Swaps in a minibinder against a fern dirigent protein

The target was the dirigent protein of Ceratopteris richardii.

Target sequence: MAFIVAVVLSGLSETAVSAGSKPRQFKGSRLHYYTQLDVRSPGISTAFLRPINTTLSRNFGAGTLFALNVTKEVASTSKLLGSVRGYTVETSYLGFPDSWLLEVAFVEYDDGKYNGTLQLQGLAQQSLTELAITGGSGSFRGAKGYLVVTQVVDSPLSFNNLITQFNNVQLCPLHNH

Starting minibinder: MKRKKSWAAFIKMLYFFSVKDEYDRKKENGEELSEEELEFFKFSFELGKRLFREYFPDDIEPEVIDELFKM

This is the structural model for those sequences.
């Protein structure tokens, strides 16, 4: 599909060109990008995982599988840099609103200068979502640190419009040693 | 009072939209739902209504939420 082709072409271009060289190592302490939340495409961009047993527990084991666009700017039409892909799983017996969502994901990132992945794990929490950067590949090989998921736009939800929420701020490792 | 929406709230919103989409797809295709499937959708729709009321109260009217998650 056009969406996936854009991401693949970016990755294929790097792979095809890099046969005699290695990716440029990212040496900064911050990486800024926006995650586009598109609720209009749940069957393509998202899917659900069923809870373990709704008779014995409310929502334990329920999950969300997602693949969301990562863009350079807040606007969903801005330059596509890649995607965030992964899942959450509910680990609280009662679930919502006392949710304890385990998140495991990676960010596939290519801005033309740096390309690779960041591996993420942590809790998606109501007050603050901070994920550990457990590793990386390509330009981000050896990455350690954390990222904070921050809501950038508080847009009203309407029946005729889908919510678009943007996250700003990724911190590649605080101690990049 | 206006609550700040979180990544967790939006991830759960994606979950409930995905469940709703699956239910609608099955109904559109005339698929017969097992007793277990009906209980799952019923349970999930009640949680979805609760999510929208608690985290999106200024964004969508209660009757629209009820219609969205109508069995």
């Amino acid at each position: 599909m056009a969406f996936i082709v854009a991401v693949v072409l970016s990755g294929l271009s790097e792979t095809a060109v890099s046969a005699g060289s290695k990716p440029r190592q990212f040496k900064g302490s911050r990486l800024h990008y926006y995650t586009q939340l598109d609720v209009r495409s749940p069957g393509i961009s998202t899917a659900f995982l069923r809870p373990i047993n709704t008779t014995l527990s409310r929502n334990f084991g329920a999950g969300t599988l997602f693949a969301l666009n990562v863009t350079k700017e807040v606007a969903s039409t801005s330059k596509l840099l890649g995607s965030v892909r992964g899942y959450t799983v509910e680990t609280s017996y009662l679930g919502f609103p006392d949710s304890w969502l385990l998140e495991v994901a990676f960010v596939e990132y290519d801005d033309g200068k740096y390309n690779g992945t960041l591996q993420l794990q942590g809790l998606a929490q109501q007050s603050l979502t901070e994920l550990a950067i457990t590793g990386g590949s390509g330009s981000f090989r050896g990455a350690k640190g954390y990222l904070v998921v921050t809501q950038v736009v508080d847009s009203p939800l309407s029946f005729n419009n889908l919510i678009t929420q943007f996250n700003n701020v990724q911190l590649c490792p605080l101690h990049n040693h | 009072m206006k609550r700040k929406k979180s990544w967790a709230a939006f991830i759960k919103m994606l979950y409930f939209f995905s469940v709703k989409d699956e239910y609608d797809r099955k109904k559109e295709n005339g698929e017969e739902l097992s007793e277990e499937e009906l209980e799952f959708f019923k349970f999930s729709f009640e949680l979805g209504k609760r999510l929208f009321r608690e985290y999106f109260p200024d964004d969508i009217e209660p009757e629209v939420i009820d219609e969205l998650f109508k069995m």

All structures and changes in binding described here were predicted by computation, and none was measured.

1. The first mutant carried F17L, F40Y and L47Q. In the starting binder, Phe17 rested on target Val39, Phe40 lay against target Phe48, Arg50 and Pro51, and Leu47 grazed target Asn59. The modelled interface improved, and this mutant became the parent. Leu17 kept Val39, Tyr40 kept only Arg50, and Gln47 reached target Phe96. That new contact may have helped, though no swap was tested alone.

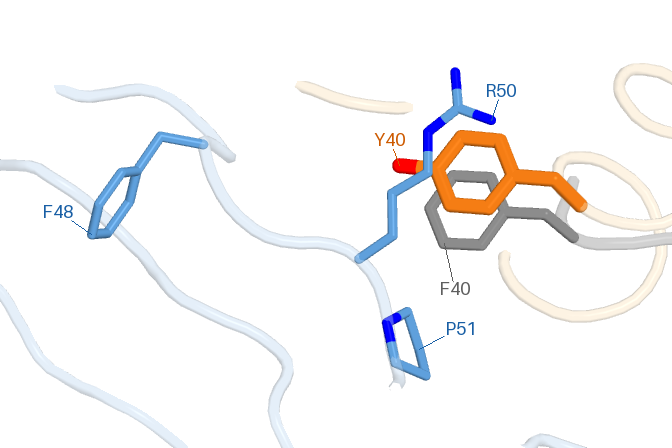
F40Y beside target Phe48, Arg50 and Pro51, with the old side chain gray, the new one orange and target residues blue. The close-ups each come from a single predicted structure, whose polar contacts are dashed; the text counts only contacts that most of the models share.

2. Next came R3W, Y15K and F43L. Arg3 had touched target Pro97, and Phe43 target Thr54 and Arg58. Tyr15 had covered target Ala47, Ala62 and Gly63 while hydrogen-bonding to the Leu49 backbone. The mutant was predicted to bind far worse, and could not be placed reliably on the target. Trading a broad ring for a charged chain over those small residues was one plausible cause.

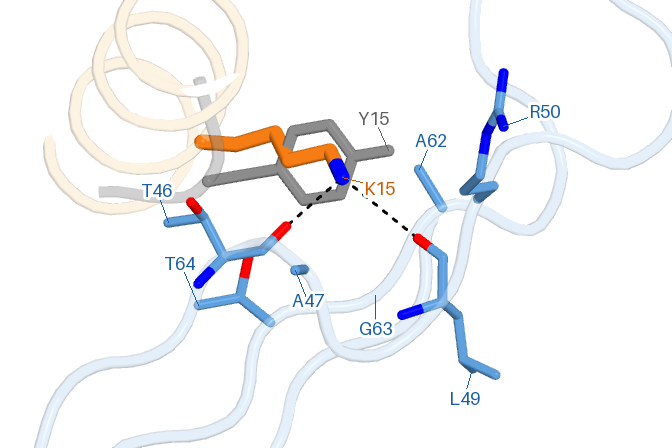
Y15K near target Ala47, Leu49, Ala62 and Gly63.

3. I11R was combined with R50A and E54D. Ile11 had nestled among target Thr64, Phe66, Thr88 and Leu101, binder Arg50 had sat near the like-charged target Arg58, and Glu54 had brushed target Phe96. A much weaker binder was expected. Arg11 formed a salt bridge with target Glu103 but left Thr64 and Phe66, and the other two new residues made no lasting contact. The bridge probably could not repay the cost of putting charge in a largely nonpolar site.

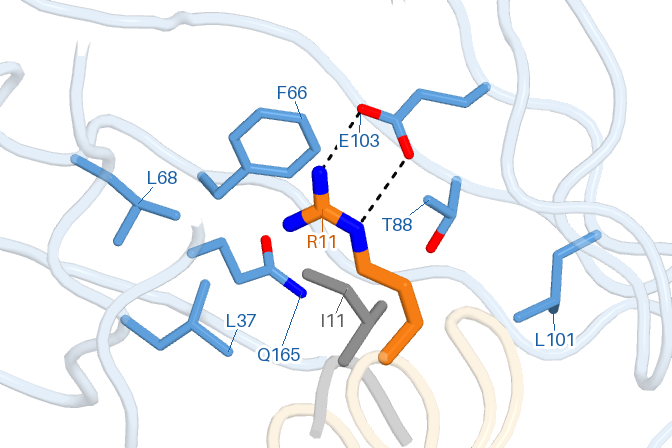
I11R with target Phe66, Thr88, Leu101 and Glu103.

4. This mutant made the swaps L14Y, F16L and Y55E. Leu14 had fitted against target Leu37, Val39 and Ser45, and Phe16 against target Phe96. Tyr55 had met target Gln126 and hydrogen-bonded to the Pro97 backbone. The modelled interface deteriorated sharply. Tyr14 added target Ile44 and Leu16 kept Phe96, but Glu55 lost the hydrogen bond, and several contacts near the binder's N-terminus vanished. The larger ring at 14 may have nudged the helix.

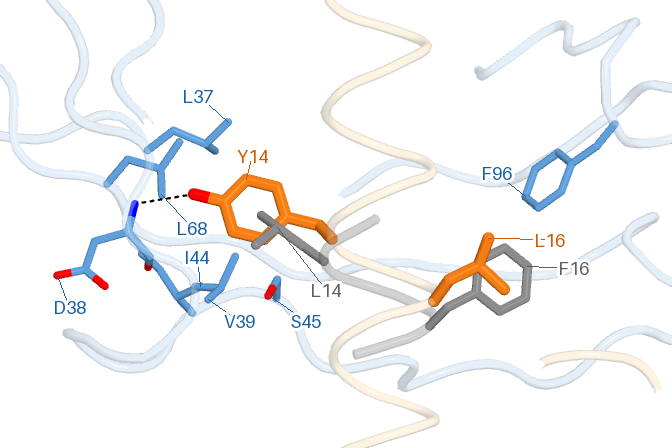
L14Y and F16L with target Leu37, Val39, Ile44, Ser45 and Phe96.

5. K5R, E22H and D59A all altered charged residues. Lys5 and Glu22 had formed salt bridges with target Asp154 and Arg50, respectively, while Asp59 lay on target Pro156 and Leu157, close to Asp154. Predicted binding was worse. Arg5 moved to Leu157, His22 had no steady partner, and Ala59 scarcely reached the target. Losing both bridges likely outweighed any relief of repulsion at 59.

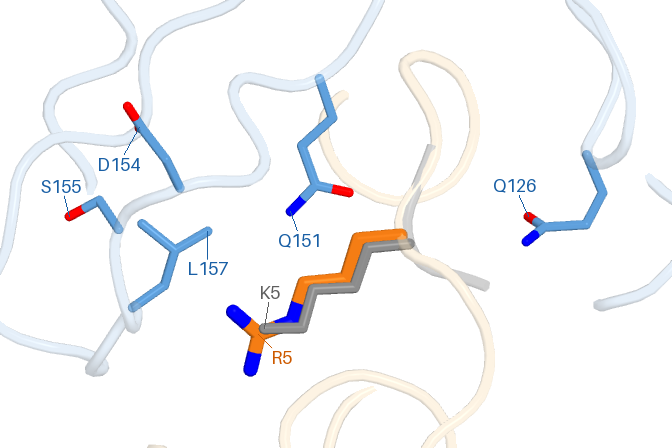
K5R near target Asp154 and Leu157.

6. The swaps here were L14E, S18H and L68D. Leu14 had contacted target Leu37, Val39 and Ser45, Ser18 had hydrogen-bonded to target Thr46 and the Ala47 backbone, and Leu68 had no regular partner. The mutant was expected to be a far weaker binder, and no dependable binding arrangement emerged. A charge against nonpolar residues at 14, or a ring crowding the strand at 18, could have been responsible.

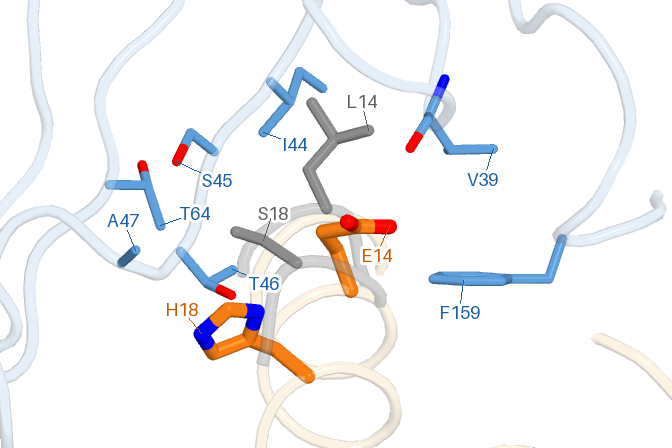
L14E and S18H near target Val39, Ser45, Thr46 and Ala47.

7. A9V, F43Y and F52I followed. Ala9 had grazed target Gln126, Phe43 had leaned on target Thr54 and Arg58, and Phe52 had skimmed target Leu157 and Phe159. The modelled interface deteriorated. Val9 and Ile52 remained marginal, while Tyr43 traded packing on Arg58 for a hydrogen bond to its backbone. Binder Ile11 and Phe16 also lost nonpolar contacts, which may have mattered more than the new bond.

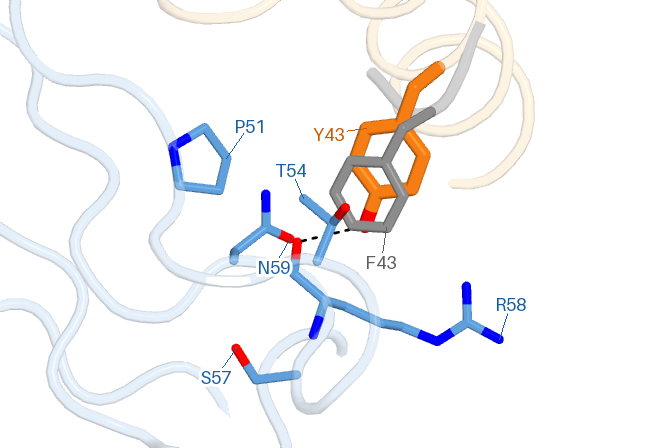
F43Y beside target Thr54 and Arg58.

8. F10D came with K12M and F43M. Phe10 had touched target Leu37, Lys12 had met target Phe96 and hydrogen-bonded to Ser99, and Phe43 had covered target Thr54 and Arg58. This mutant was predicted to bind worse. Asp10 gained a hydrogen bond to target Gln165, but Met12 shifted to target Asn59 and Leu101, and Met43 hardly reached Thr54. Losing the Ser99 bond and the ring at 43 offered a likely explanation.

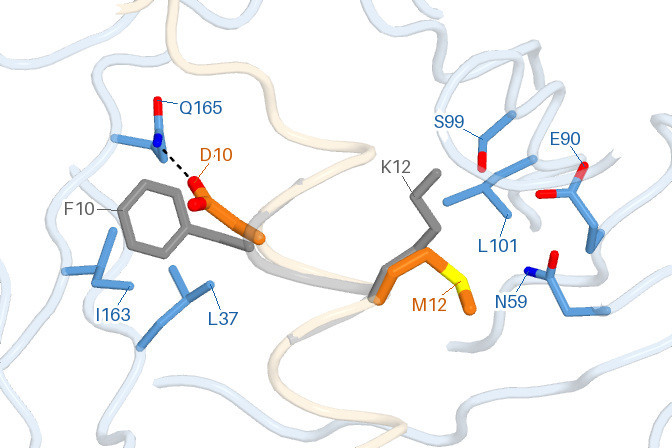
F10D and K12M with target Leu37, Asn59, Ser99, Leu101 and Gln165.

9. The next swaps were R3M, S6L and R50Q. Arg3 had rested on target Pro97, Ser6 had hydrogen-bonded to target Gln126, and binder Arg50 had neighbored target Arg58. Predicted binding fell steeply. Met3 lost contact and Gln50 met target Phe96. Leu6 lay on target Gln126 and Ser127 without the hydrogen bond, and the backbone of binder Lys4 also let go of Gln126. Polar anchoring of this loop may therefore have been important.

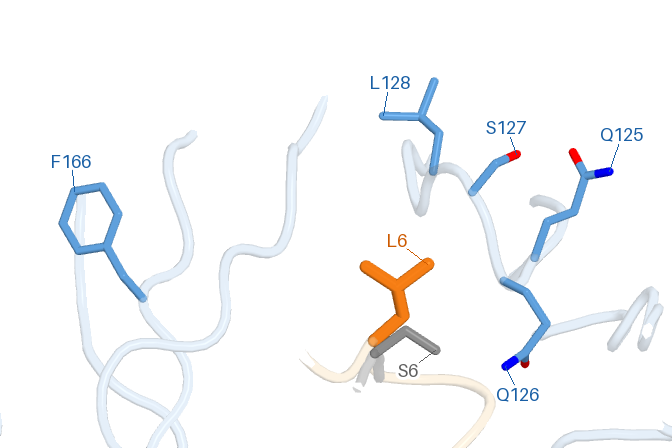
S6L next to target Gln126 and Ser127.

10. R3K and L14F were joined by the reversion Y40F. Arg3 had touched target Pro97, Leu14 target Leu37, Val39 and Ser45, and Tyr40 target Arg50. The result was expected to be a much weaker binder. Lys3 found no steady partner, Phe40 moved to target Pro51, and Phe14 kept Leu37 but exchanged Val39 and Ser45 for Ile44. Together with mutant 4, this suggested that position 14 suited leucine better than a ring.

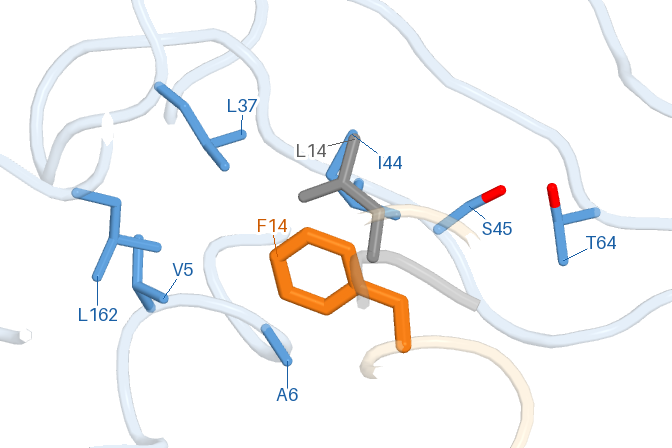
L14F with target Leu37, Ile44 and Ser45.

11. This mutant combined K12E, E54Q and L68P. Lys12 had contacted target Phe96 and Ser99, Glu54 had only brushed Phe96, and Leu68 had made no consistent contact. It was predicted to bind worse. Glu12 hydrogen-bonded to target Ser99 and Gln126 but sat near the like-charged Glu90. Gln54 settled on Phe96 and Pro68 on target Phe159. The contacts left the cause unclear, although proline could have strained the third helix.

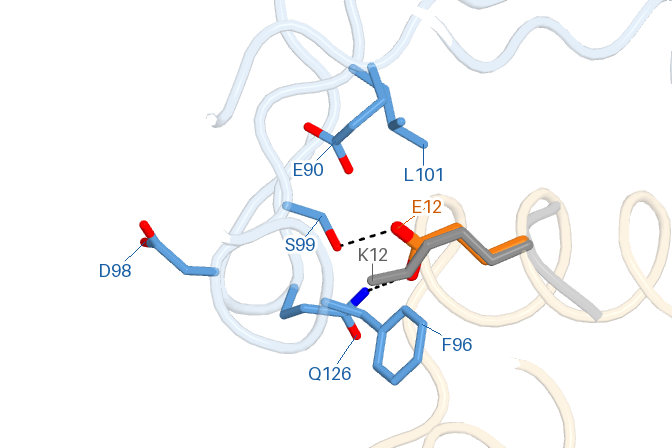
K12E among target Glu90, Phe96, Ser99 and Gln126.

12. W7H, A9S and F10N all fell early in the first helix. Trp7 had hydrogen-bonded to target Glu103 and spread over Thr35, Leu37, Phe66, Leu68, Thr129 and Val149. Ala9 had grazed target Gln126, and Phe10 had touched Leu37. The modelled interface improved, giving a new parent. His7 bonded to both target Glu103 and Gln165, Asn10 also bonded to Gln165, and Ser9 made no steady contact. Binder Asp21 gained a salt bridge with target Arg40. Better pairing of polar groups apparently made up for the lost aromatic surface.

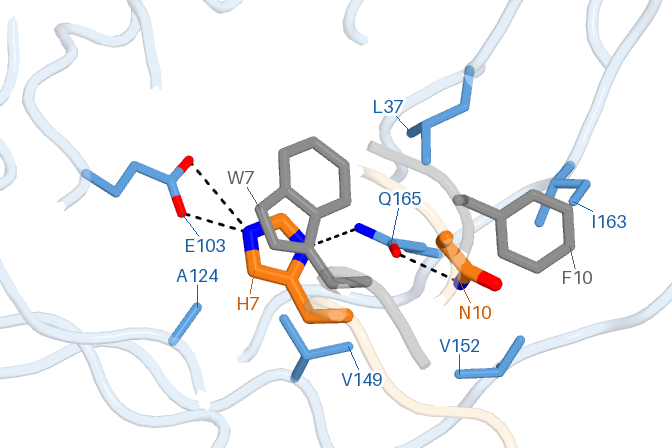
W7H and F10N with target Leu37, Glu103, Val149, Ile163 and Gln165.

13. R3A, S18G and Q47P were then tried. Arg3 had touched target Pro97, Ser18 target Thr46 and the Ala47 backbone, and Gln47 target Arg58. Predicted binding was essentially unchanged, and the parent was kept. All three contacts faded and the binder shifted, losing its salt bridge to target Asp154 while binder Lys12 formed one with target Glu90. Gains and losses may have cancelled, and Arg3 looked dispensable.

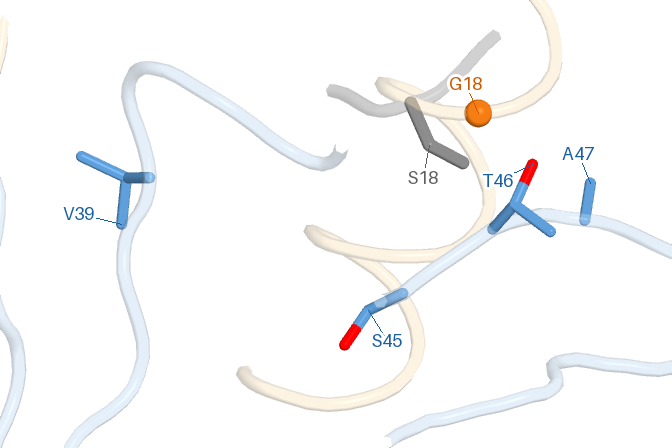
S18G beside target Thr46 and Ala47.

14. K12E returned, now with K4P and E37D. Lys12 had lain on target Phe96 and hydrogen-bonded to Ser99 and the Pro97 backbone. Lys4 and Glu37 had just reached target Gln126 and Arg50, respectively. This mutant was expected to be a stronger binder and became the parent. Asp37 formed a salt bridge with target Arg50, Glu12 bonded to Ser99 and Gln126 despite nearby Glu90, and Pro4 stayed peripheral. The bridge, or a loop stiffened by proline, may have helped. Given mutant 11, K12E could not be credited alone.

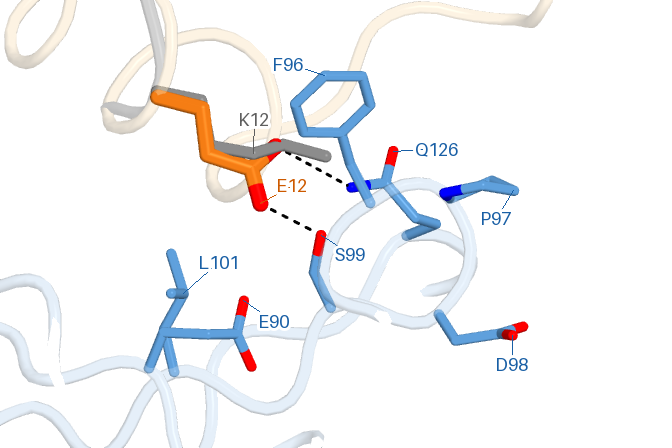
K12E with target Glu90, Phe96, Pro97, Ser99 and Gln126.

15. D21N, F43Y and I60Q came next. Asp21 had paired with target Arg40, Phe43 had covered target Pro51, Thr54 and Arg58, and Ile60 had skimmed target Leu157. The mutant was predicted to bind worse. Gln60 settled against Leu157, but Asn21 lost the salt bridge, a likely cost. Tyr43 again bonded to the Arg58 backbone, and it gave up Pro51.

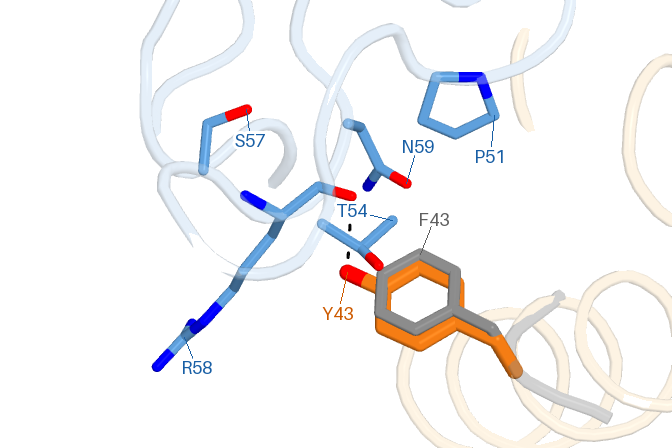
F43Y near target Pro51, Thr54 and Arg58.

16. A8L was paired with F16M and S18A. Ala8 had sat against target Ala124, Gln125 and Gln126, Phe16 on target Phe96, and Ser18 on target Thr46, with a hydrogen bond to the Ala47 backbone. The modelled interface deteriorated greatly. Leu8 extended to target Ser99 and Leu101, Met16 left Phe96, and Ala18 lost the bond. Binder His7 also stopped packing against target Glu103, so the bulkier Leu8 may have wedged the helix outward.

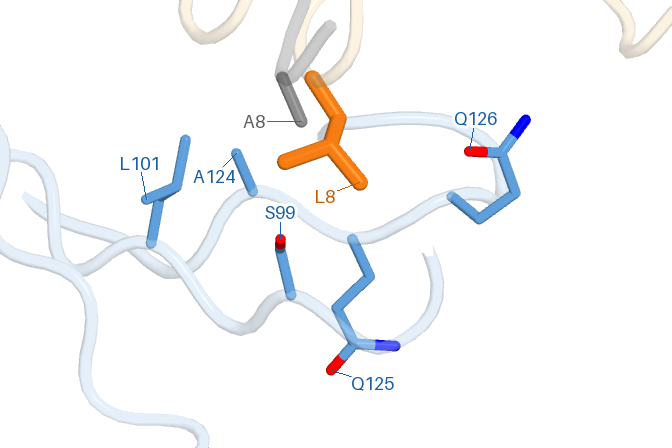
A8L among target Ser99, Leu101, Ala124, Gln125 and Gln126.

The best design was mutant 14, which carried the swaps of mutants 1, 12 and 14. Its interface was modelled with confidence, and it was predicted to bind far better than the start.

Final minibinder: MKRPKSHASNIEMLYFLSVKDEYDRKKENGEELSEEDLEYFKFSFEQGKRLFREYFPDDIEPEVIDELFKM

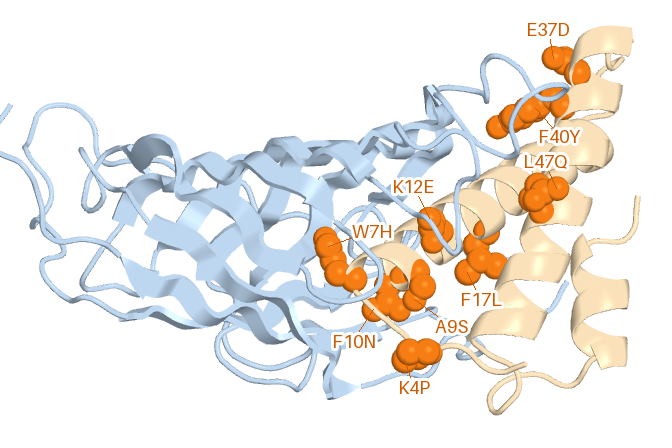
The final complex, with the target pale blue, the binder pale orange and side chains that differ from the start as orange spheres.

The predictions favored a first helix lying across the target's strands, with aliphatic Ile11 on target Thr88 and Leu101, Leu14 on target Leu37, and a small residue at 8. They favored rings at binder positions 15, over target Ala62 and Gly63, and 16, on target Phe96, with phenylalanine at 43 against target Thr54 and Arg58. Around these, the preferred binder residues were polar: His7 and Asn10 for target Glu103 and Gln165, Ser6 and Tyr55 for target Gln126, and a hydrogen-bonding residue at 12 for target Ser99. At the edges, binder Lys5, Asp21 and Asp37 complemented target Asp154, Arg40 and Arg50. The models argued against charge at 11, 14 or 15, extra bulk at 8, 14 or 18, and replacing Phe43. Since swaps always came in groups, each preference remained an inference.